Reading a nanobody's interface with the sorbitol-specific IIA component

An aspartate gives this site its character: it sits in an acidic loop, within reach of two basic side chains of the binder, while greasy and aromatic residues line the surface nearby. The target is the glucitol/sorbitol-specific IIA component of the PTS system from Enterococcus asini, a bacterial sugar-uptake protein, possibly shown here as a single domain. The binder is a nanobody, numbered sequentially along the chain. Structures and outcomes alike are computed, not measured: every ranking below is a forecast of how binding changes.

Target sequence: MIDGKIIDIGEEALAEDDNLVLFFGPTVTPGLRPYAVVQEITRPEEITLRVGRQILFGGESYQIQAVGSLAEANLKAIGHVTMVFGEVSQPELVNAIYLSPAKVPDFTVGQLIQYPGGAQDE
Starting nanobody: QVQLVESGGGLVQAGGSLKVSCAASGRTSKILLMAWFRQAPGKEREFVSGITIEGNTDYADSVKGRFTISRDNTKNTVSLQMDSLKPEDTAVYYCAAARSSGDPPEIPEGYHYWGQGTQVTVSS

Backbone model:
Amino acid sequence: MIDGKIIDIGEEALAEDDNLVLFFGPTVTPGLRPYAVVQEITRPEEITLRVGRQILFGGESYQIQAVGSLAEANLKAIGHVTMVFGEVSQPELVNAIYLSPAKVPDFTVGQLIQYPGGAQDE
Amino acid sequence: QVQLVESGGGLVQAGGSLKVSCAASGRTSKILLMAWFRQAPGKEREFVSGITIEGNTDYADSVKGRFTISRDNTKNTVSLQMDSLKPEDTAVYYCAAARSSGDPPEIPEGYHYWGQGTQVTVSS
């Protein structure tokens, strides 16, 4: 698995009744940072997002239900992805990962995020 | 979860001005990008202008210098001031919104919330 770490949480990033969480890498702009969970990923190029694979948030396992067509590329390039903790929308968001269960993790600064990666066979 | 309603369309003479507006309602938090697209009869929907929650704007070349997009984040509204209107600006104007970012603003597939459209007709 590929390790990421939450390095900041914007004051608007975690809305009480919102199952949609925006992730950005360290290059997030000041205007977007209030809305973002900011993460730093160790080997982002090794990430492979596939339906049925899992993402771990502080060791808690979430299963990938759907992956938007641009989500993997943007996550690799700049750490940016939208995580939706709920049902796959119609139409599907192109820069999103849809996850189950439909419960937003209790995100904290310093928390480990683990992504599936092709490096599993190293 | 997001509803978009356009208003302000109408008939205007060439060289005139018109302002169209779009109001977002429902779950409006994290609407990071709002845009205007337009579709003339028999043509494909085309990008007109977009604006991010940070206020960064983009315009199609055909409207640069004539159209001005603005956004009120408090009201969750986006407006398009259209000056120096030409007959080729005649179209249905659609508001679009995204709660996600990372796509070029001109790509319609990056927007999952669309309004019903408002007709703008420019007479010669």

That aspartate is the target's D18. In the starting design, binder K30 (CDR1) and R99 (CDR3) both form salt bridges with it, and binder R27 pairs with the target's D17. CDR2 supplies I53, packed on the target's Y35, and E54, beside the target's G31 and L32. Each trial alters the best design so far, and a substitution is carried forward only if it ranks better.

Problem: Trial 1 makes the substitution S101→Q in CDR3. Binder S101 hydrogen-bonds to the target's H80 through both its backbone and its side chain. Does a longer polar side chain help?

Solution: The substitution is predicted to be tolerated, ranking about level, so S101 stays. Q101 keeps the backbone hydrogen bond to H80 but loses the side-chain one, while binder H112 gains packing on the target's S89. The kept backbone bond may be why so little changes.

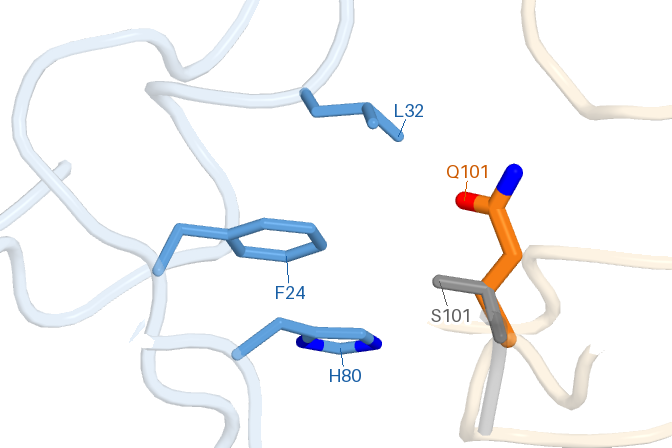
S101→Q, with the old side chain in gray, the new one in orange and the target's F24, L32 and H80 in blue. Here and below, any dashes link polar atoms that lie close in one sampled model; the text follows the consensus of the predictions, so the two can differ.

Problem: Trial 2 makes the substitution R99→K in CDR3. Binder R99 forms a salt bridge with the target's D18 and packs on its L20. Can a different basic residue do this job as well?

Solution: It ranks better, and K99 joins the best design so far. The salt bridge and the packing on L20 both remain, and the backbone of K99 now hydrogen-bonds to the target's T82. Elsewhere, binder L32 packs on the target's F24, and E109 forms a backbone-to-backbone hydrogen bond with V94. Lysine keeps the positive charge that suits D18, and the added contacts probably account for the gain.

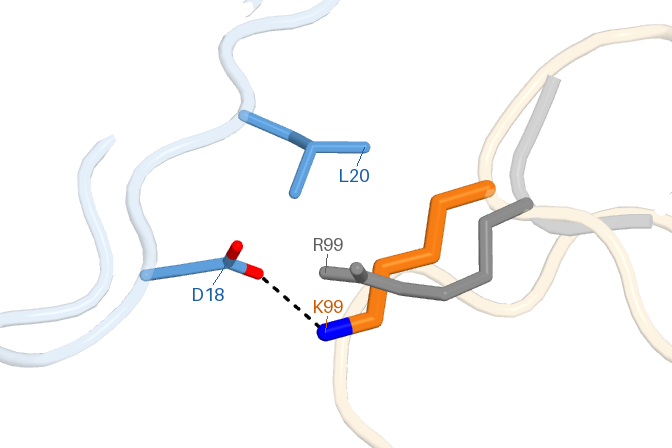
R99→K beside the target's D18 and L20.

Problem: Trial 3 makes the substitution I53→D in CDR2. Binder I53 packs its nonpolar side chain on the target's Y35. What happens if that side chain carries a negative charge?

Solution: The predicted effect is strongly negative: the variant ranks far worse and I53 is retained. The model no longer settles on a reliable placement, so no new contacts can be read. A likely reason is that aspartate cannot replace isoleucine's nonpolar packing against Y35.

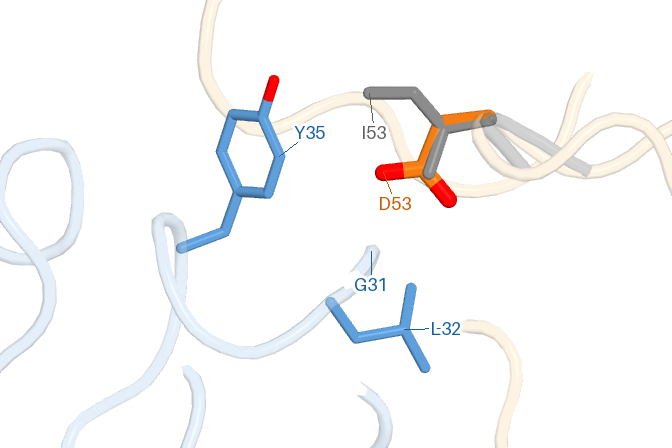
I53→D, laid onto the earlier design's pose, with the target's G31, L32 and Y35.

Problem: Trial 4 makes the substitution S101→A, returning to the CDR3 residue whose backbone and side chain both hydrogen-bond to the target's H80. Is the hydroxyl needed?

Solution: Apparently not much, since the variant ranks about the same; S101 is kept all the same. A101 holds the backbone hydrogen bond to H80 and packs on the target's F24. That nonpolar contact may make up for the lost side-chain bond.

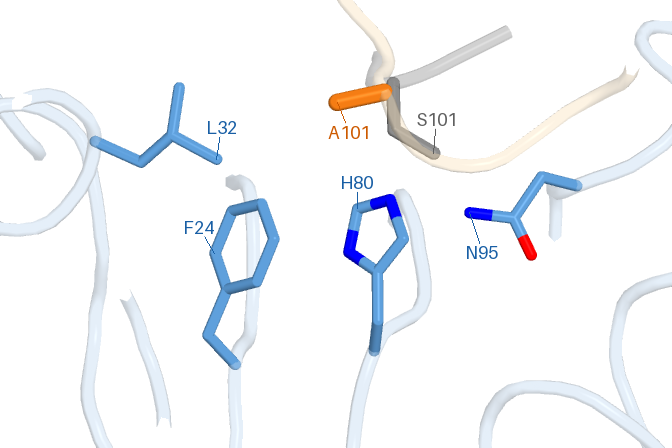
S101→A with the target's F24, L32, H80 and N95.

Problem: Trial 5 makes the substitution Y111→F in CDR3. Binder Y111 only grazes the target's L93, and the substitution removes just its hydroxyl. Is that group dispensable?

Solution: The change is predicted to be damaging, and Y111 remains. F111 touches L93 as lightly as before, so the contacts do not explain the worse rank. The hydroxyl may matter within the nanobody itself, but nothing here shows that directly.

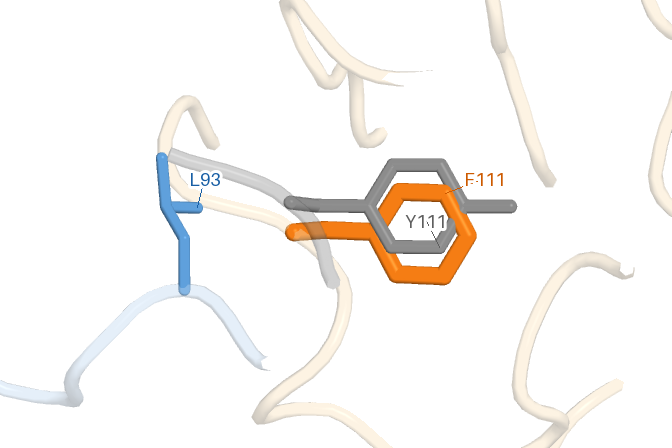
Y111→F near the target's L93.

Problem: Trial 6 makes the substitution I53→F, again at the CDR2 residue that packs on the target's Y35. Could an aromatic ring pack there instead?

Solution: It ranks far worse, and I53 stays in place. Once more the modelled binding position is unreliable, leaving no contacts to interpret. Phenylalanine is nonpolar, so polarity cannot be the whole story at this position; the ring's extra size is a plausible cause.

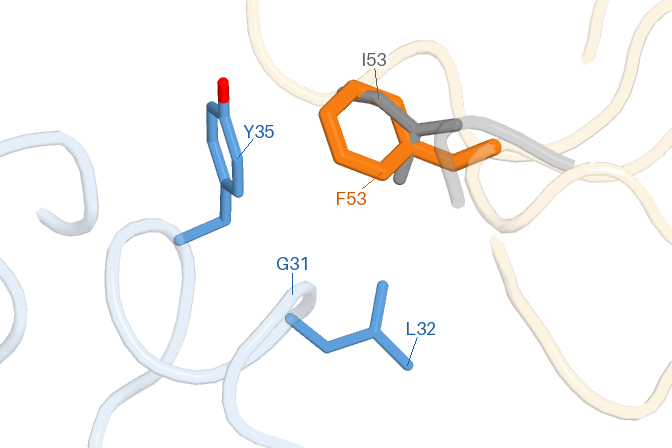
I53→F with the target's G31, L32 and Y35.

Problem: Trial 7 makes the substitution S29→D in CDR1. Binder S29 lightly touches the target's A15, close to the acidic residues E16, D17 and D18. How does an acid fare here?

Solution: Badly, by prediction: the variant ranks far worse and S29 is kept. No dependable pose emerges. Repulsion between the new negative charge and the target's acidic loop is the likely reason.

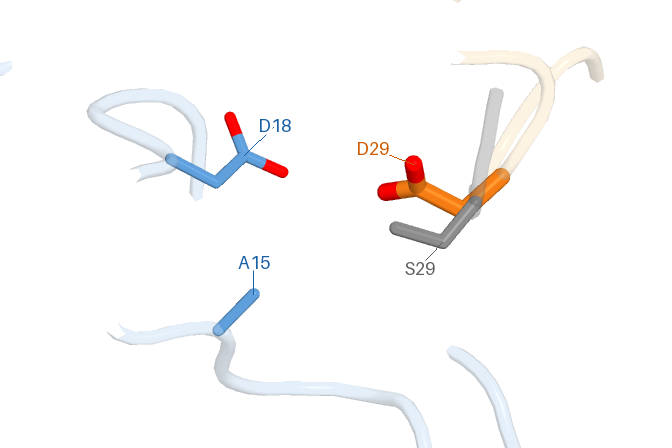
S29→D with the target's A15 and D18.

Problem: Trial 8 makes the substitution H112→L in CDR3. Binder H112 packs on the target's L93. Would a purely nonpolar side chain serve better?

Solution: The predicted effect is neutral, so H112 remains. L112 makes only light contact with the target's S89, Q90 and L93, and the backbone hydrogen bond from K99 to T82 disappears. Leucine's nonpolar character may suit L93 well enough to offset the looser fit.

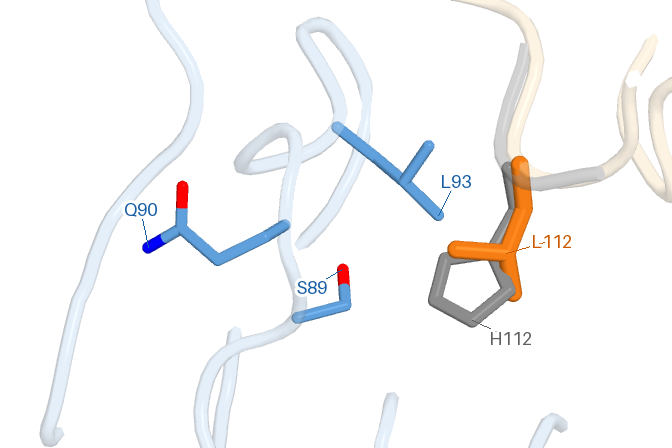
H112→L with the target's S89, Q90 and L93.

Problem: Trial 9 makes the substitution S29→W, placing a large aromatic side chain where binder S29 merely brushes the target's A15. Does more surface bring more binding?

Solution: No; this variant ranks far worse, and S29 survives again. W29 does gain contacts, with a side-chain hydrogen bond to the backbone of the target's E12 and packing on E12 and A15. Binder R27 also forms a salt bridge with D17, and H112 packs on S89. In exchange, K30 loses its packing on A13 and L22, and binder L32 loses F24. The bulk of tryptophan probably displaces these neighbors.

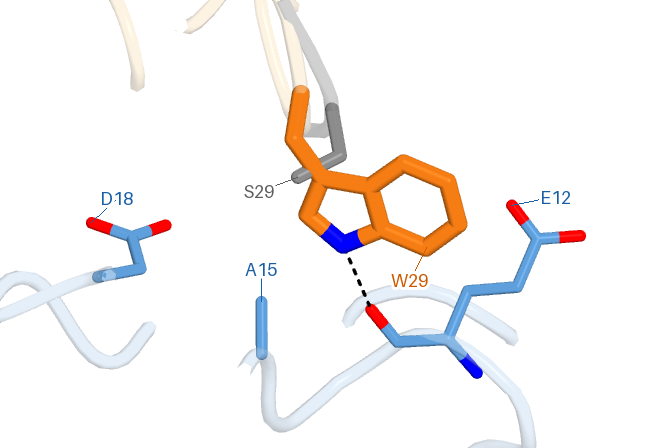
S29→W with the target's E12, A15 and D18.

Problem: Trial 10 makes the substitution S100→N in CDR3. Binder S100 lies lightly against the target's L22 and T82. Can a larger polar side chain use the polar groups around it?

Solution: It can, yet the variant ranks worse and S100 is kept. N100 hydrogen-bonds to the target's H80, T82 and N95, but binder L32 no longer packs on F24 and K99 loses its backbone bond to T82. The larger side chain may disturb more than its new bonds repay.

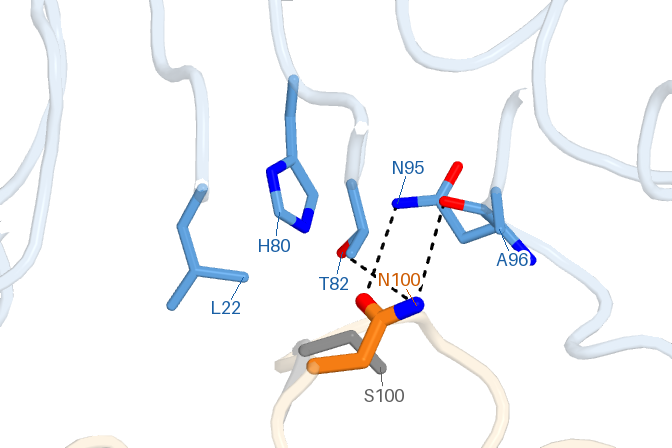
S100→N with the target's L22, H80, T82, N95 and A96.

Problem: Trial 11 makes the substitution G102→L in CDR3. Binder G102 has no lasting contact with the target. Is there anything for a nonpolar side chain to find?

Solution: The substitution is predicted to be advantageous, and L102 enters the best design so far alongside K99. L102 itself only skims the target's V94, while binder I107 now packs on that same valine. Added nonpolar surface near V94 is the probable benefit.

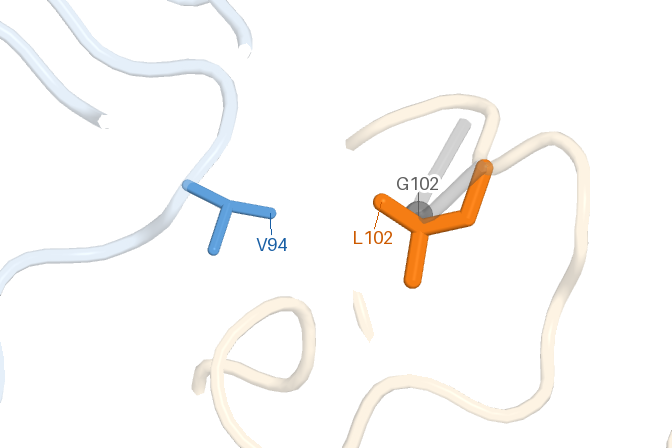
G102→L beside the target's V94.

Problem: Trial 12 makes the substitution A98→S in CDR3. Binder A98 does not touch the target, and the substitution adds a single hydroxyl. Can so small a change, away from the contact surface, matter?

Solution: By prediction it matters greatly: the variant ranks far worse, and A98 is retained. S98 touches nothing on the target either. Around it, S100 exchanges a hydrogen bond to H80 for one to T82, K99 loses its backbone bond to T82, and E109 no longer packs on P91. The added polar group may unsettle the loop, though these shifts alone hardly explain so large a drop.

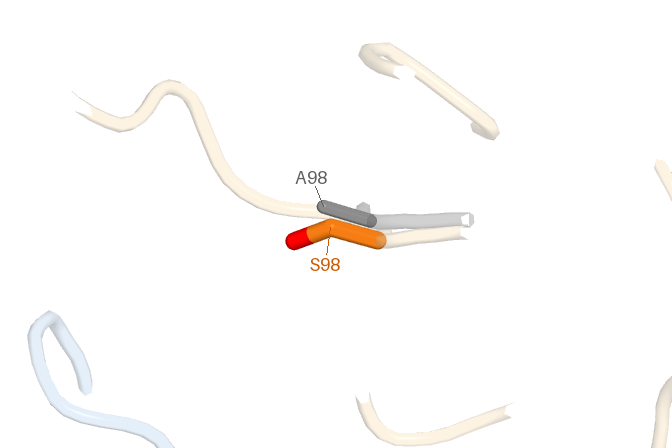
A98→S, where no target residue lies close enough to be drawn.

Problem: Trial 13 makes the substitution E54→N in CDR2. Binder E54 hydrogen-bonds to the target's T29 and to the backbone of G31, and packs on G31 and L32. Will a shorter, uncharged polar side chain do?

Solution: The predicted effect is severely negative, so E54 stays. N54 still packs on G31 but loses both hydrogen bonds and the contact with L32; binder I107 also leaves V94. The shorter side chain's lost reach to L32 is one likely contributor.

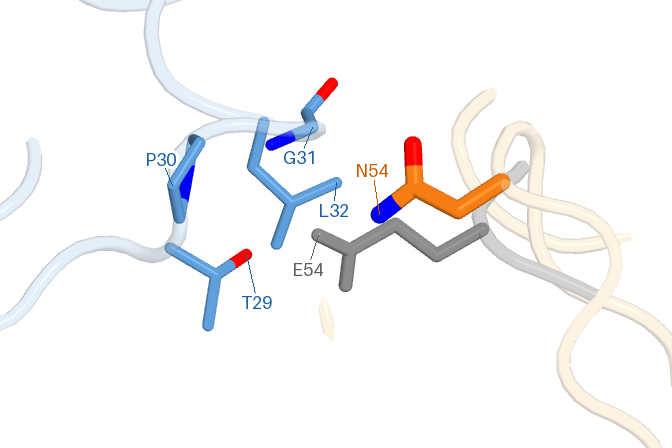
E54→N with the target's T29, P30, G31 and L32.

Problem: Trial 14 makes the substitution H112→Q, back at the CDR3 residue that packs on the target's L93. Does the ring itself matter?

Solution: Seemingly not, for the variant ranks about level and H112 is left unchanged. Q112 still packs on L93, which is perhaps why the exchange costs little.

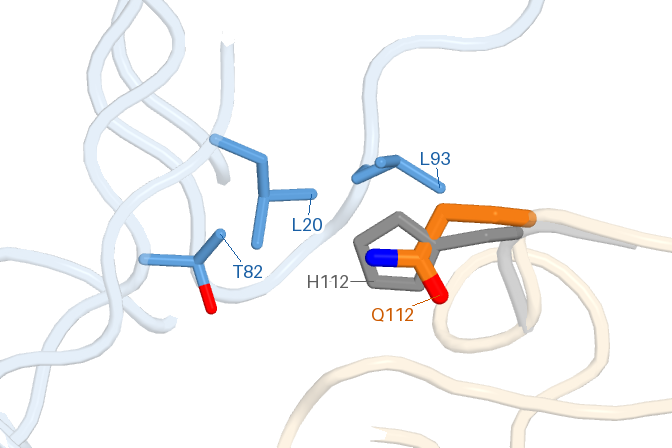
H112→Q with the target's L20, T82 and L93.

Problem: Trial 15 makes the substitution E54→L, at the CDR2 residue that hydrogen-bonds to the target's T29 and G31 and packs on G31 and L32. What if the polar bonds are given up but the side chain stays long?

Solution: This one ranks better, and L54 is carried forward. Both hydrogen bonds go, but the packing on G31 and L32 remains. Elsewhere, binder Q1 hydrogen-bonds to the target's N19, and R27 both packs on E16 and bonds to its backbone. A nonpolar side chain against L32 plausibly outweighs the lost polar bonds.

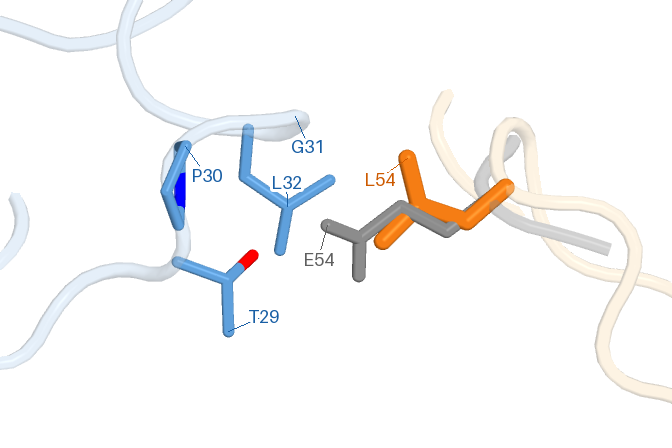
E54→L with the target's T29, P30, G31 and L32.

The overall best design carries R99→K, G102→L and E54→L, and is predicted to rank far better than the start.

Final nanobody: QVQLVESGGGLVQAGGSLKVSCAASGRTSKILLMAWFRQAPGKEREFVSGITILGNTDYADSVKGRFTISRDNTKNTVSLQMDSLKPEDTAVYYCAAAKSSLDPPEIPEGYHYWGQGTQVTVSS

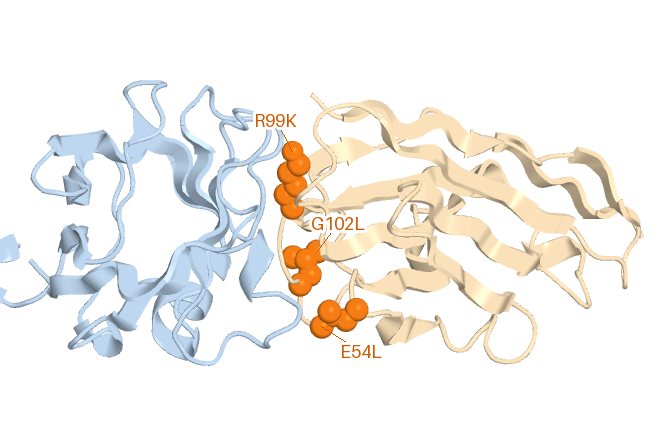
The whole final complex, with the target in pale blue, the binder in pale orange and the side chains that differ from the start as orange spheres.

What does this target want from a binder? The predictions favor a basic side chain facing the target's D18, with lysine preferred to arginine at position 99. K30 also reaches this acidic region, though it is never varied. In CDR2, they favor isoleucine at 53 against Y35, with neither a charge nor a larger ring, and a side chain at 54 that packs on both G31 and L32: leucine first, glutamate next, asparagine well behind. In CDR3, leucine at 102 suits the surface near V94.

Elsewhere, restraint pays. Position 29 favors small, uncharged serine over an acid or a bulky ring, and position 100 favors serine over asparagine, even though asparagine makes more hydrogen bonds. Positions 101 and 112 tolerate the changes tried. A98 and Y111 are best left alone, for reasons the contacts do not settle. The broader lesson is to avoid new acids near the acidic loop, and not to count new contacts as gains until the losses around them are weighed.